A binder at this site has to solve two chemical problems at once. The target, a bacterial signal transduction histidine kinase, presents nonpolar valine, proline and isoleucine side chains close beside lysines and an arginine. The nonpolar groups gain from being covered, while the charged ones need water or a polar partner. The binder is a helical miniprotein of 92 residues. Every structure and every change in binding described here is calculated by a model, and none is measured.

Target sequence: MDTSGKLDSSASSFKILLAEDNPVNQKVAKRVLNHLGYQADIVNNGVEAIKAIANTAYDLILMDIQMPEMDGLETTKYIRKQESETQLPPIAIVAMTANATDDDQNLCRDAGMNDYISKPIQIEKLKNLLQYYESAKT

Starting binder sequence: DDEEYRRLLMRFVKRAARVLEKAEEEERRELAEKFLRVIGLLLGYEEGRDKAIILLEAAEEMEDSELEEFFDWVLAFAEKNEIFRELRRKLQ

Backbone model:
Amino acid sequence: MDTSGKLDSSASSFKILLAEDNPVNQKVAKRVLNHLGYQADIVNNGVEAIKAIANTAYDLILMDIQMPEMDGLETTKYIRKQESETQLPPIAIVAMTANATDDDQNLCRDAGMNDYISKPIQIEKLKNLLQYYESAKT
Amino acid sequence: DDEEYRRLLMRFVKRAARVLEKAEEEERRELAEKFLRVIGLLLGYEEGRDKAIILLEAAEEMEDSELEEFFDWVLAFAEKNEIFRELRRKLQ
Repeated sequence: MDTSGKLDSSASSFKILLAEDNPVNQKVAKRVLNHLGYQADIVNNGVEAIKAIANTAYDLILMDIQMPEMDGLETTKYIRKQESETQLPPIAIVAMTANATDDDQNLCRDAGMNDYISKPIQIEKLKNLLQYYESAKT
Repeated sequence: DDEEYRRLLMRFVKRAARVLEKAEEEERRELAEKFLRVIGLLLGYEEGRDKAIILLEAAEEMEDSELEEFFDWVLAFAEKNEIFRELRRKLQ
């Protein structure tokens, strides 16, 4: 709680999970999200992401493709399988990728991802994407 | 807002200077060139000052050892943003 005596309740209730292993990328993404009015929990790899979604109902995952232990494509396939087996509604999963070639987009779609954004993050594109998924939730 | 921007920028400059001071002599020139380009972009972008504040606030949470990678991130970000690309050209 900041010293102004105000709890920052202006943050959206839209629950975001950021899966990103690079600390610089994590800190920049966190600040961009905060600027846009969102909060995110942060995990460092796909294994941590799977553990996090078991404990918290997230509305959207920003999923880096290239992560150690378990990459973003493998992680997405696992999440989609778990959702199918437990009859849970699918979480929105947005790929974060350095290259957005047609082949990369097809791989993300085939793994079950809903959308993608390029890195480094383009603030306006992220804003529009989050507004879309937040409005779809209601 | 202008006061917050200037305070953030001055802290960033002081930290970046410390990183340059500790760098090996062979690496120092290249790092200094990156630093000057980053500072020029941050200083010259008045219409996008909110973006500069976001980046400077992110840098406040970084360790000094992360600042070279942050410079690379800012320069890559500027490449993808046409406005920053134009400002970079003017600062050459």

The starting binder approaches with its third and fourth helices. Its I54, A58, M62 and F70 spread along the target helix bearing V24, V28 and V32, while its E61 forms salt bridges with the target's K30 and R31, and its E66 with the target's K27. Further along, the binder's W73, A76, F77 and K80 meet the stretch of target running from K119 to I123. Each step applies mutations to the working design, the best binder so far, and compares the variant with it.

Step 1. May we ask whether M62D, W73H and K80Y together reduce the binder's hold on the target?

Prediction: Yes, the hold is greatly reduced. The model cannot place this variant reliably, so only the old contacts offer clues. Loop residue M62 covers the target's V24 and K27, W73 covers its V28 and P120, and K80 hydrogen bonds to its K119 backbone. A charged aspartate and a smaller histidine plausibly leave nonpolar surface poorly covered, though no single mutation can be blamed. The starting binder stays.

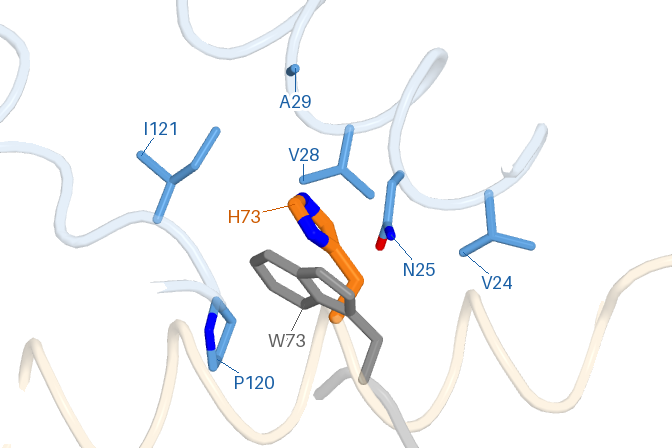
W73H laid onto the earlier design's pose near target V24, N25, V28 and P120, with the old side chain gray, the new one orange and target residues blue. Only one of the repeated predictions is pictured each time, with dashes for its possible hydrogen bonds; the discussion ignores those that don't recur across predictions.

Step 2. Is the binder improved by K51A, F70Y and K80L?

Prediction: It appears not; binding worsens. Alanine at 51 no longer reaches the target's I123, while Y70 meets the same target valines as F70. L80 lies against the target's P120 and Q122, but leucine has no side-chain donor for the K119 backbone. The binder's E61 also loses its salt bridge to target K30, and its W73 a hydrogen bond to target N25. These losses may add up, and the variant is set aside.

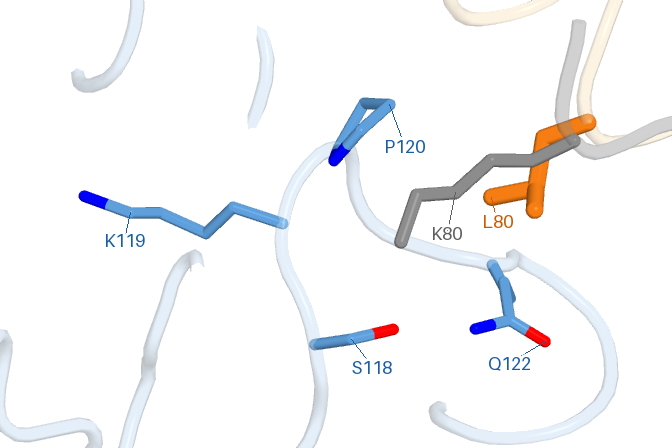
K80L beside target K119, P120 and Q122.

Step 3. How does the D50P, L55F, E61R variant stack up against the working design?

Prediction: Behind it. In helix 3, R61 keeps a backbone hydrogen bond with the target's K27 but gives up the salt bridges and brings positive charge near the target's R31. Repulsion is a likely cost, and proline at 50 may also disturb the helix. F55 gains contact with the target's I123, but the combination is dropped.

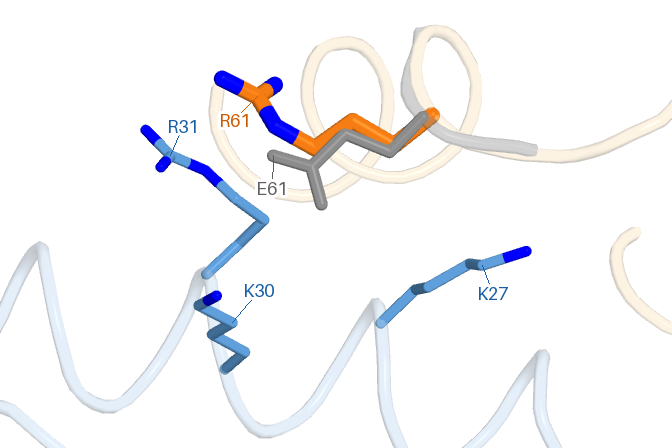
E61R beside target K27, K30 and R31.

Step 4. Does W73Y, if you don't mind the question, loosen the binder's grip?

Prediction: No, the grip becomes firmer. Tyrosine in this helix 4 position gives up tryptophan's hydrogen bond to the target's N25, yet still covers its V28 and P120 and adds V24. Elsewhere, the binder's E57 gains a salt bridge with target R31, and its N81 hydrogen bonds to the target backbone at I121 and I123. The smaller ring may let the surfaces settle together better. W73Y enters the working design.

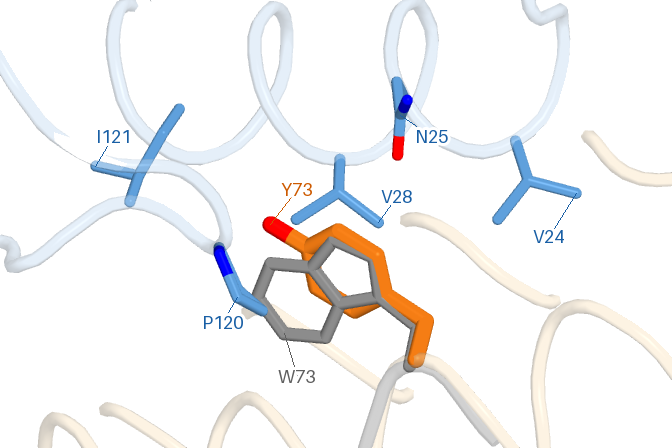
W73Y among target V24, N25, V28 and P120.

Step 5. Is this binder improved by R28D?

Prediction: It appears not; binding hardly changes. The binder's position 28 lies in helix 2, and neither side chain has a lasting contact with the target. That distance probably explains why even a charge reversal passes unnoticed. R28 stays.

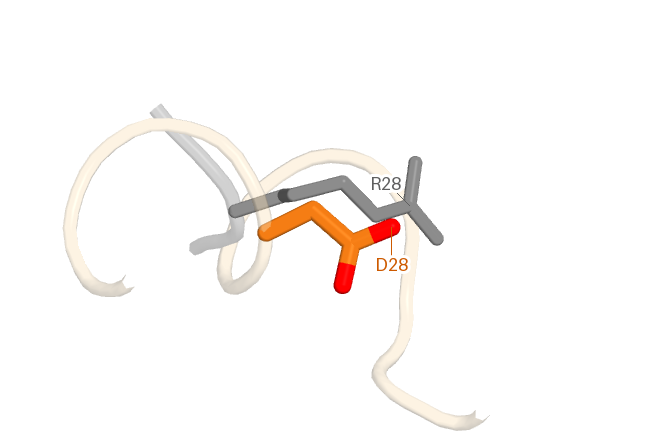
R28D, with no target residue close enough to be drawn.

Step 6. How does the K34A, F35G, I54V variant compare on binding?

Prediction: Roughly level. The binder's positions 34 and 35, in helix 2, are off the interface before and after. In helix 3, V54 meets the target's R31, V32 and H35 just as I54 does, although the binder's K51 leaves target I123 and its E57 loses the salt bridge to R31. None of the mutations is kept.

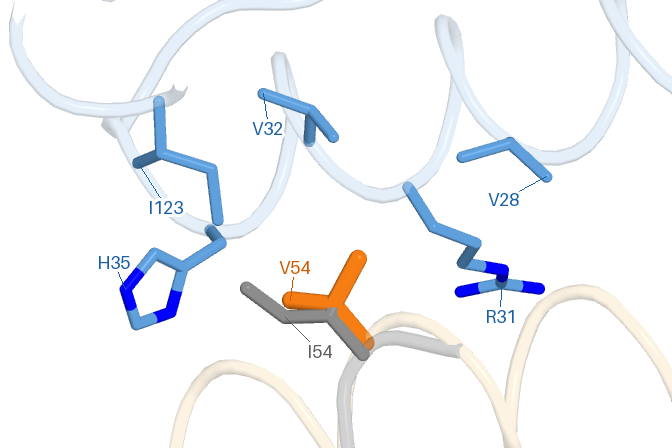
I54V near target R31, V32, H35 and I123.

Step 7. Might Y73T, A76K and K80R reduce how well the binder holds on?

Prediction: Yes, the hold is reduced. T73 touches only the target's V24, abandoning V28 and P120. K76 stays against the target's P120, and R80 adds hydrogen bonds to its backbone at A98, K119 and Q122. A reasonable reading is that new polar contacts at the edge cannot repay the loss of a central ring, though the mutations are not separated. The working design stands.

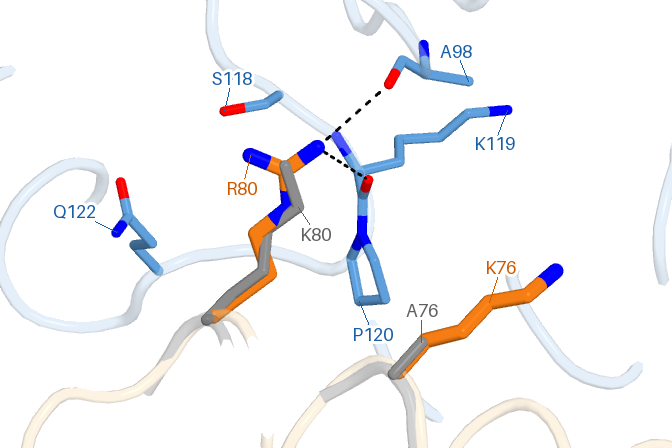
K80R and A76K near target A98, K119, P120 and Q122.

Step 8. Is the binder improved by I54V on its own?

Prediction: It appears not; binding worsens. Both side chains touch the target's R31, V32 and H35, so the contacts do not explain the drop. Valine is one carbon smaller and may fill the space less well, but any such cost is hidden or absent in step 6. I54 stays for this step.

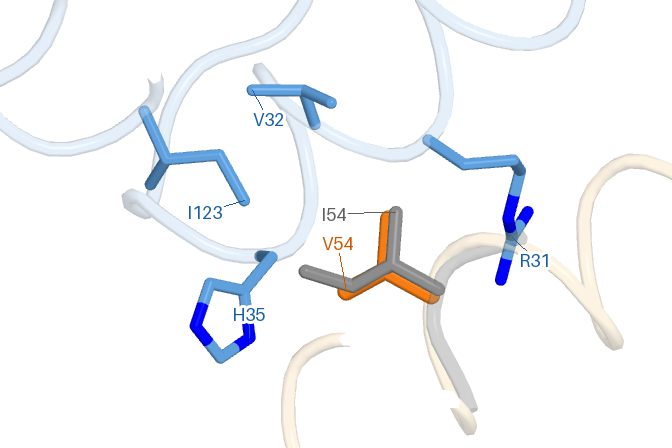
I54V beside target R31, V32 and H35.

Step 9. Where does the I54R, F77L, R85E variant stand against the working design?

Prediction: Far behind it. No dependable bound arrangement emerges. Arginine at 54 would bring a long, positive side chain to the target's V32 and R31, and leucine at 77 removes a ring that covers the target's P120 and I123. Either could matter, as could an indirect effect of R85E, which lies off the interface in helix 5. All are discarded.

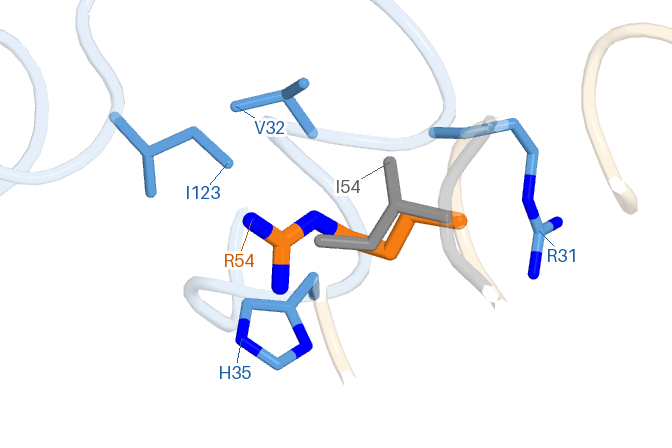
I54R laid onto the earlier design's pose near target R31, V32 and H35.

Step 10. May we ask whether A58D, Y73L and N81Y weaken the binder's hold?

Prediction: Yes, and by a wide margin. The model finds no trustworthy placement. A58 sits against the target's V28 and R31, where an aspartate might be crowded or cut off from water. Y73L removes the aromatic ring, and N81Y removes the amide that hydrogen bonds to the target backbone. Their shares of the loss are unknown, and the working design is unchanged.

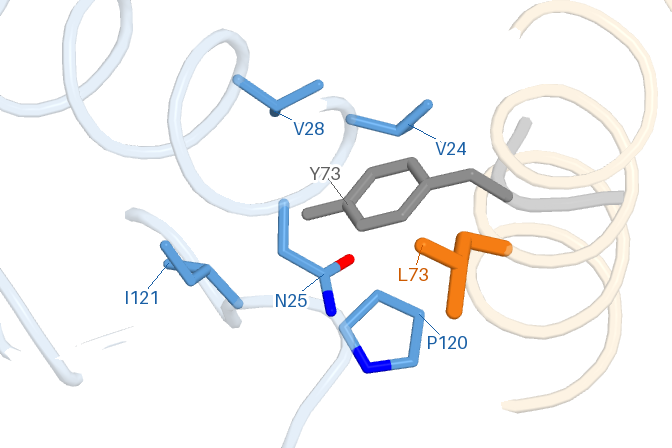
Y73L laid onto the earlier design's pose near target V24, V28 and P120.

Step 11. Is this binder improved by L20I, I54V and N81D?

Prediction: It appears so. The contacts give little reason why. Position 20, in helix 1, stays off the interface, V54 keeps the partners of I54, and D81, in a loop, loses the hydrogen bonds to the target backbone at I121 and I123. In the resulting design, the binder's Y73 hydrogen bonds to that I121 backbone, which may compensate. Since I54V alone is unfavorable, the gain presumably depends on one or both of its companions. All three join the working design.

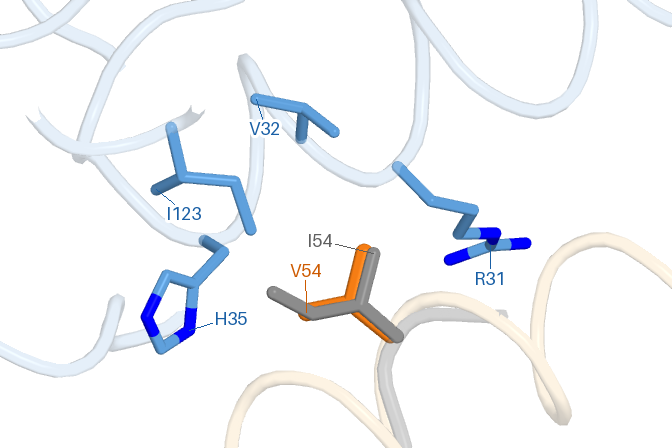
I54V beside target R31, V32 and H35.

Step 12. How does the E57Q variant stack up on binding?

Prediction: Roughly level. In the working design, E57 of helix 3 rests against the target's R31 without a salt bridge, and glutamine does the same. Its charge therefore seems to contribute little here. E57 is retained.

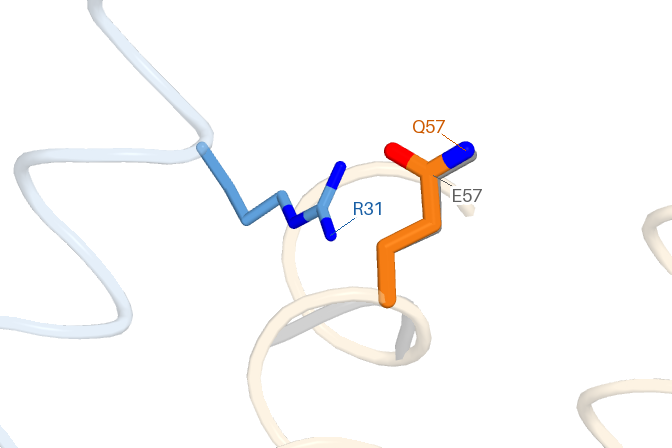
E57Q beside target R31.

Step 13. Does E69D, if we may ask, reduce the binder's hold?

Prediction: No, the hold is essentially unaffected. The shorter aspartate in helix 4 still touches the target's V24 but loses the hydrogen bond to its N22, while the binder's F70 regains a contact with V24 lost in step 11. That hydrogen bond looks dispensable. E69 stays.

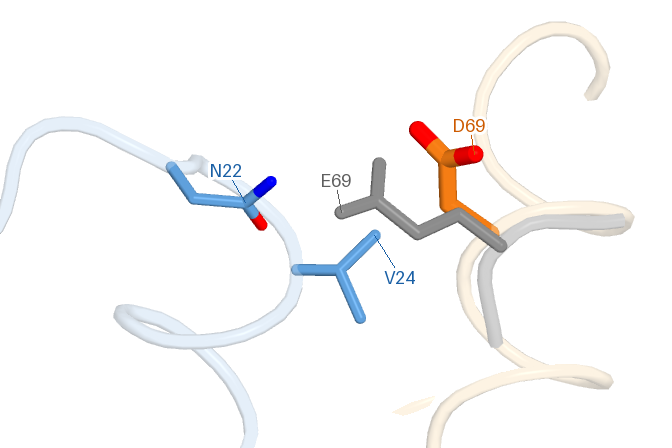
E69D beside target N22 and V24.

Step 14. Is the binder improved by E69G?

Prediction: It appears not; binding is about the same. Glycine makes no hydrogen bond to the target's N22 and only grazes its V24. Together with step 13, this suggests that the side chain at 69 carries little of the interface. The working design keeps its glutamate.

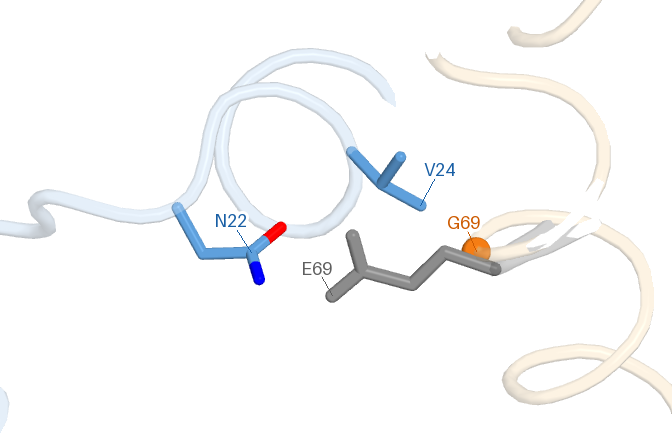
E69G beside target N22 and V24.

Step 15. How does the D50E variant compare with the working design?

Prediction: About even. In helix 3, D50 already touches the target's H35, and the longer glutamate adds a hydrogen bond to it. The binder's V54 picks up target I123 as its F77 lets go. A hydrogen bond at the rim competes with water, which may be why it brings no clear gain. D50 remains.

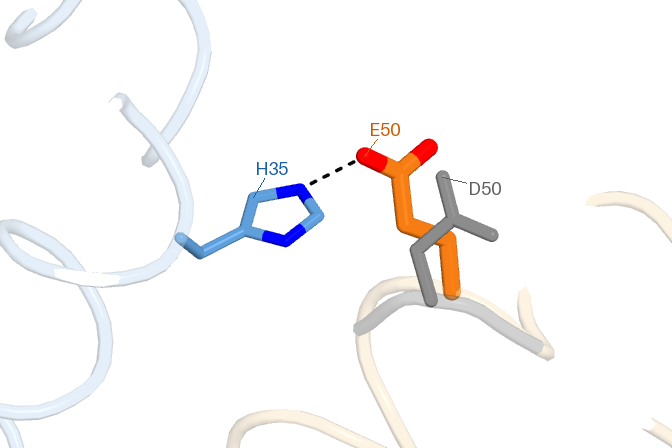
D50E beside target H35.

Step 16. Would V54Y loosen the binder's hold on the target?

Prediction: Yes, the hold is reduced. Tyrosine keeps the target's V32 but trades R31 and H35 for V28 and I123. The binder's Y73 loses its hydrogen bond to the target's I121 backbone, and its F77 loses I123. The bulky ring seems to intrude on space that helix 4 uses. V54 is kept.

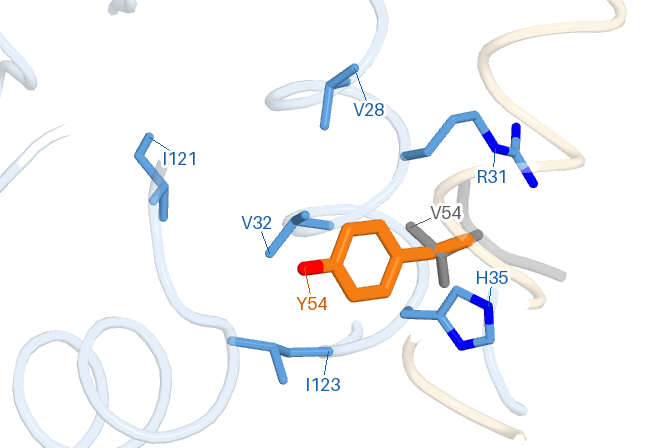
V54Y among target V28, R31, V32, H35 and I123.

Step 17. Is this binder improved by E57Y?

Prediction: It appears not; little changes. Tyrosine lies against the target's R31, as glutamate and glutamine do. An aromatic ring can interact favorably with arginine, but no advantage shows here, and E57 stays.

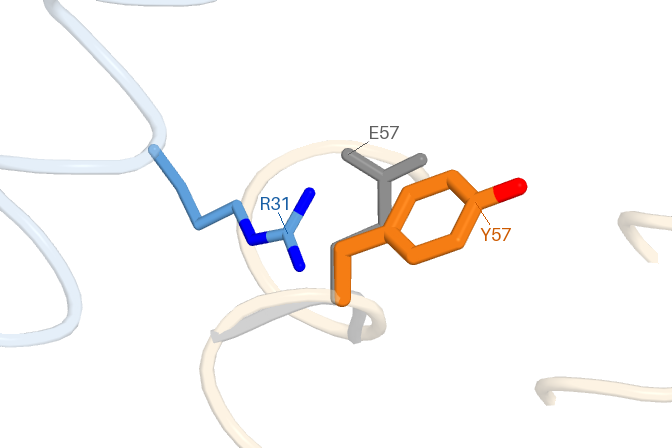
E57Y beside target R31.

Step 18. How does the F77Y variant stack up against the working design?

Prediction: Roughly level. The helix 4 ring keeps the target's P120 and exchanges I123 for Q122, while the binder's Y73 loses its hydrogen bond to the target's I121 backbone. The added hydroxyl seems to be accommodated without benefit, so F77 remains.

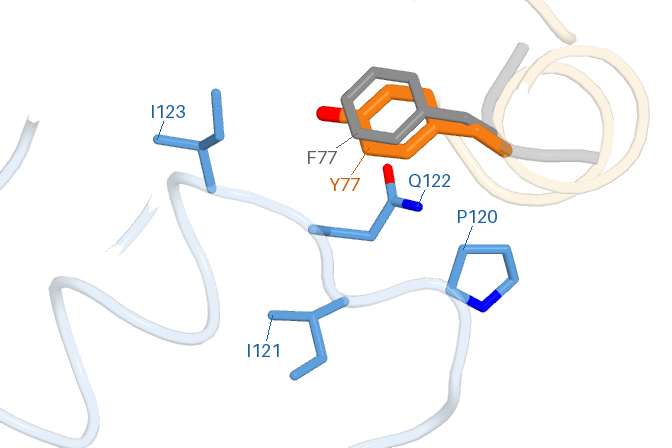
F77Y near target P120, Q122 and I123.

The best design overall is the one from step 11, carrying L20I, I54V, W73Y and N81D. It is predicted to bind far better than the starting binder, and the model is confident about its interface.

Final binder sequence: DDEEYRRLLMRFVKRAARVIEKAEEEERRELAEKFLRVIGLLLGYEEGRDKAIVLLEAAEEMEDSELEEFFDYVLAFAEKDEIFRELRRKLQ

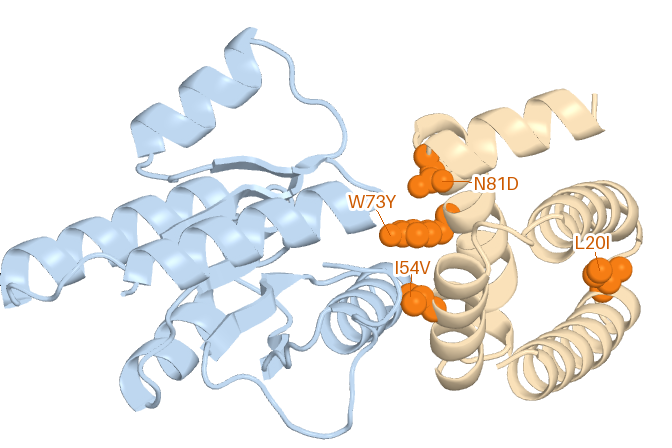
The whole final complex, with the target pale blue, the binder pale orange and the side chains that differ from the start as orange spheres.

For this target, the predictions favor an aromatic ring at binder position 73, spanning the target's V24, V28 and P120. Tyrosine in place of tryptophan is the only mutation that improves predicted binding by itself. Histidine, threonine and leucine there all belong to poorer variants, though always alongside other mutations. A second ring at 77, phenylalanine or tyrosine, lies against the target's P120.

At binder position 54, the predictions favor a compact, branched nonpolar side chain against the target's V32. Whether isoleucine or valine serves better depends on the rest of the sequence; tyrosine is unfavorable, and arginine is suspect. The best design also keeps A58 and M62 over the target's valines, E61 and E66 facing its positive charges, and K80 reaching its K119 backbone. Support for these is less direct, since E66 is never varied and the others change only in combinations. Acids at 58 or 62 and a positive charge at 61 are best treated with caution.

Binder positions 50, 57 and 69 tolerate the replacements tried singly, and an extra hydrogen bond at the rim need not improve predicted binding. The predictions favor a binder that covers the nonpolar center with side chains that fit, meets the neighboring lysines and arginine with acids, and avoids excess bulk or buried charge in between.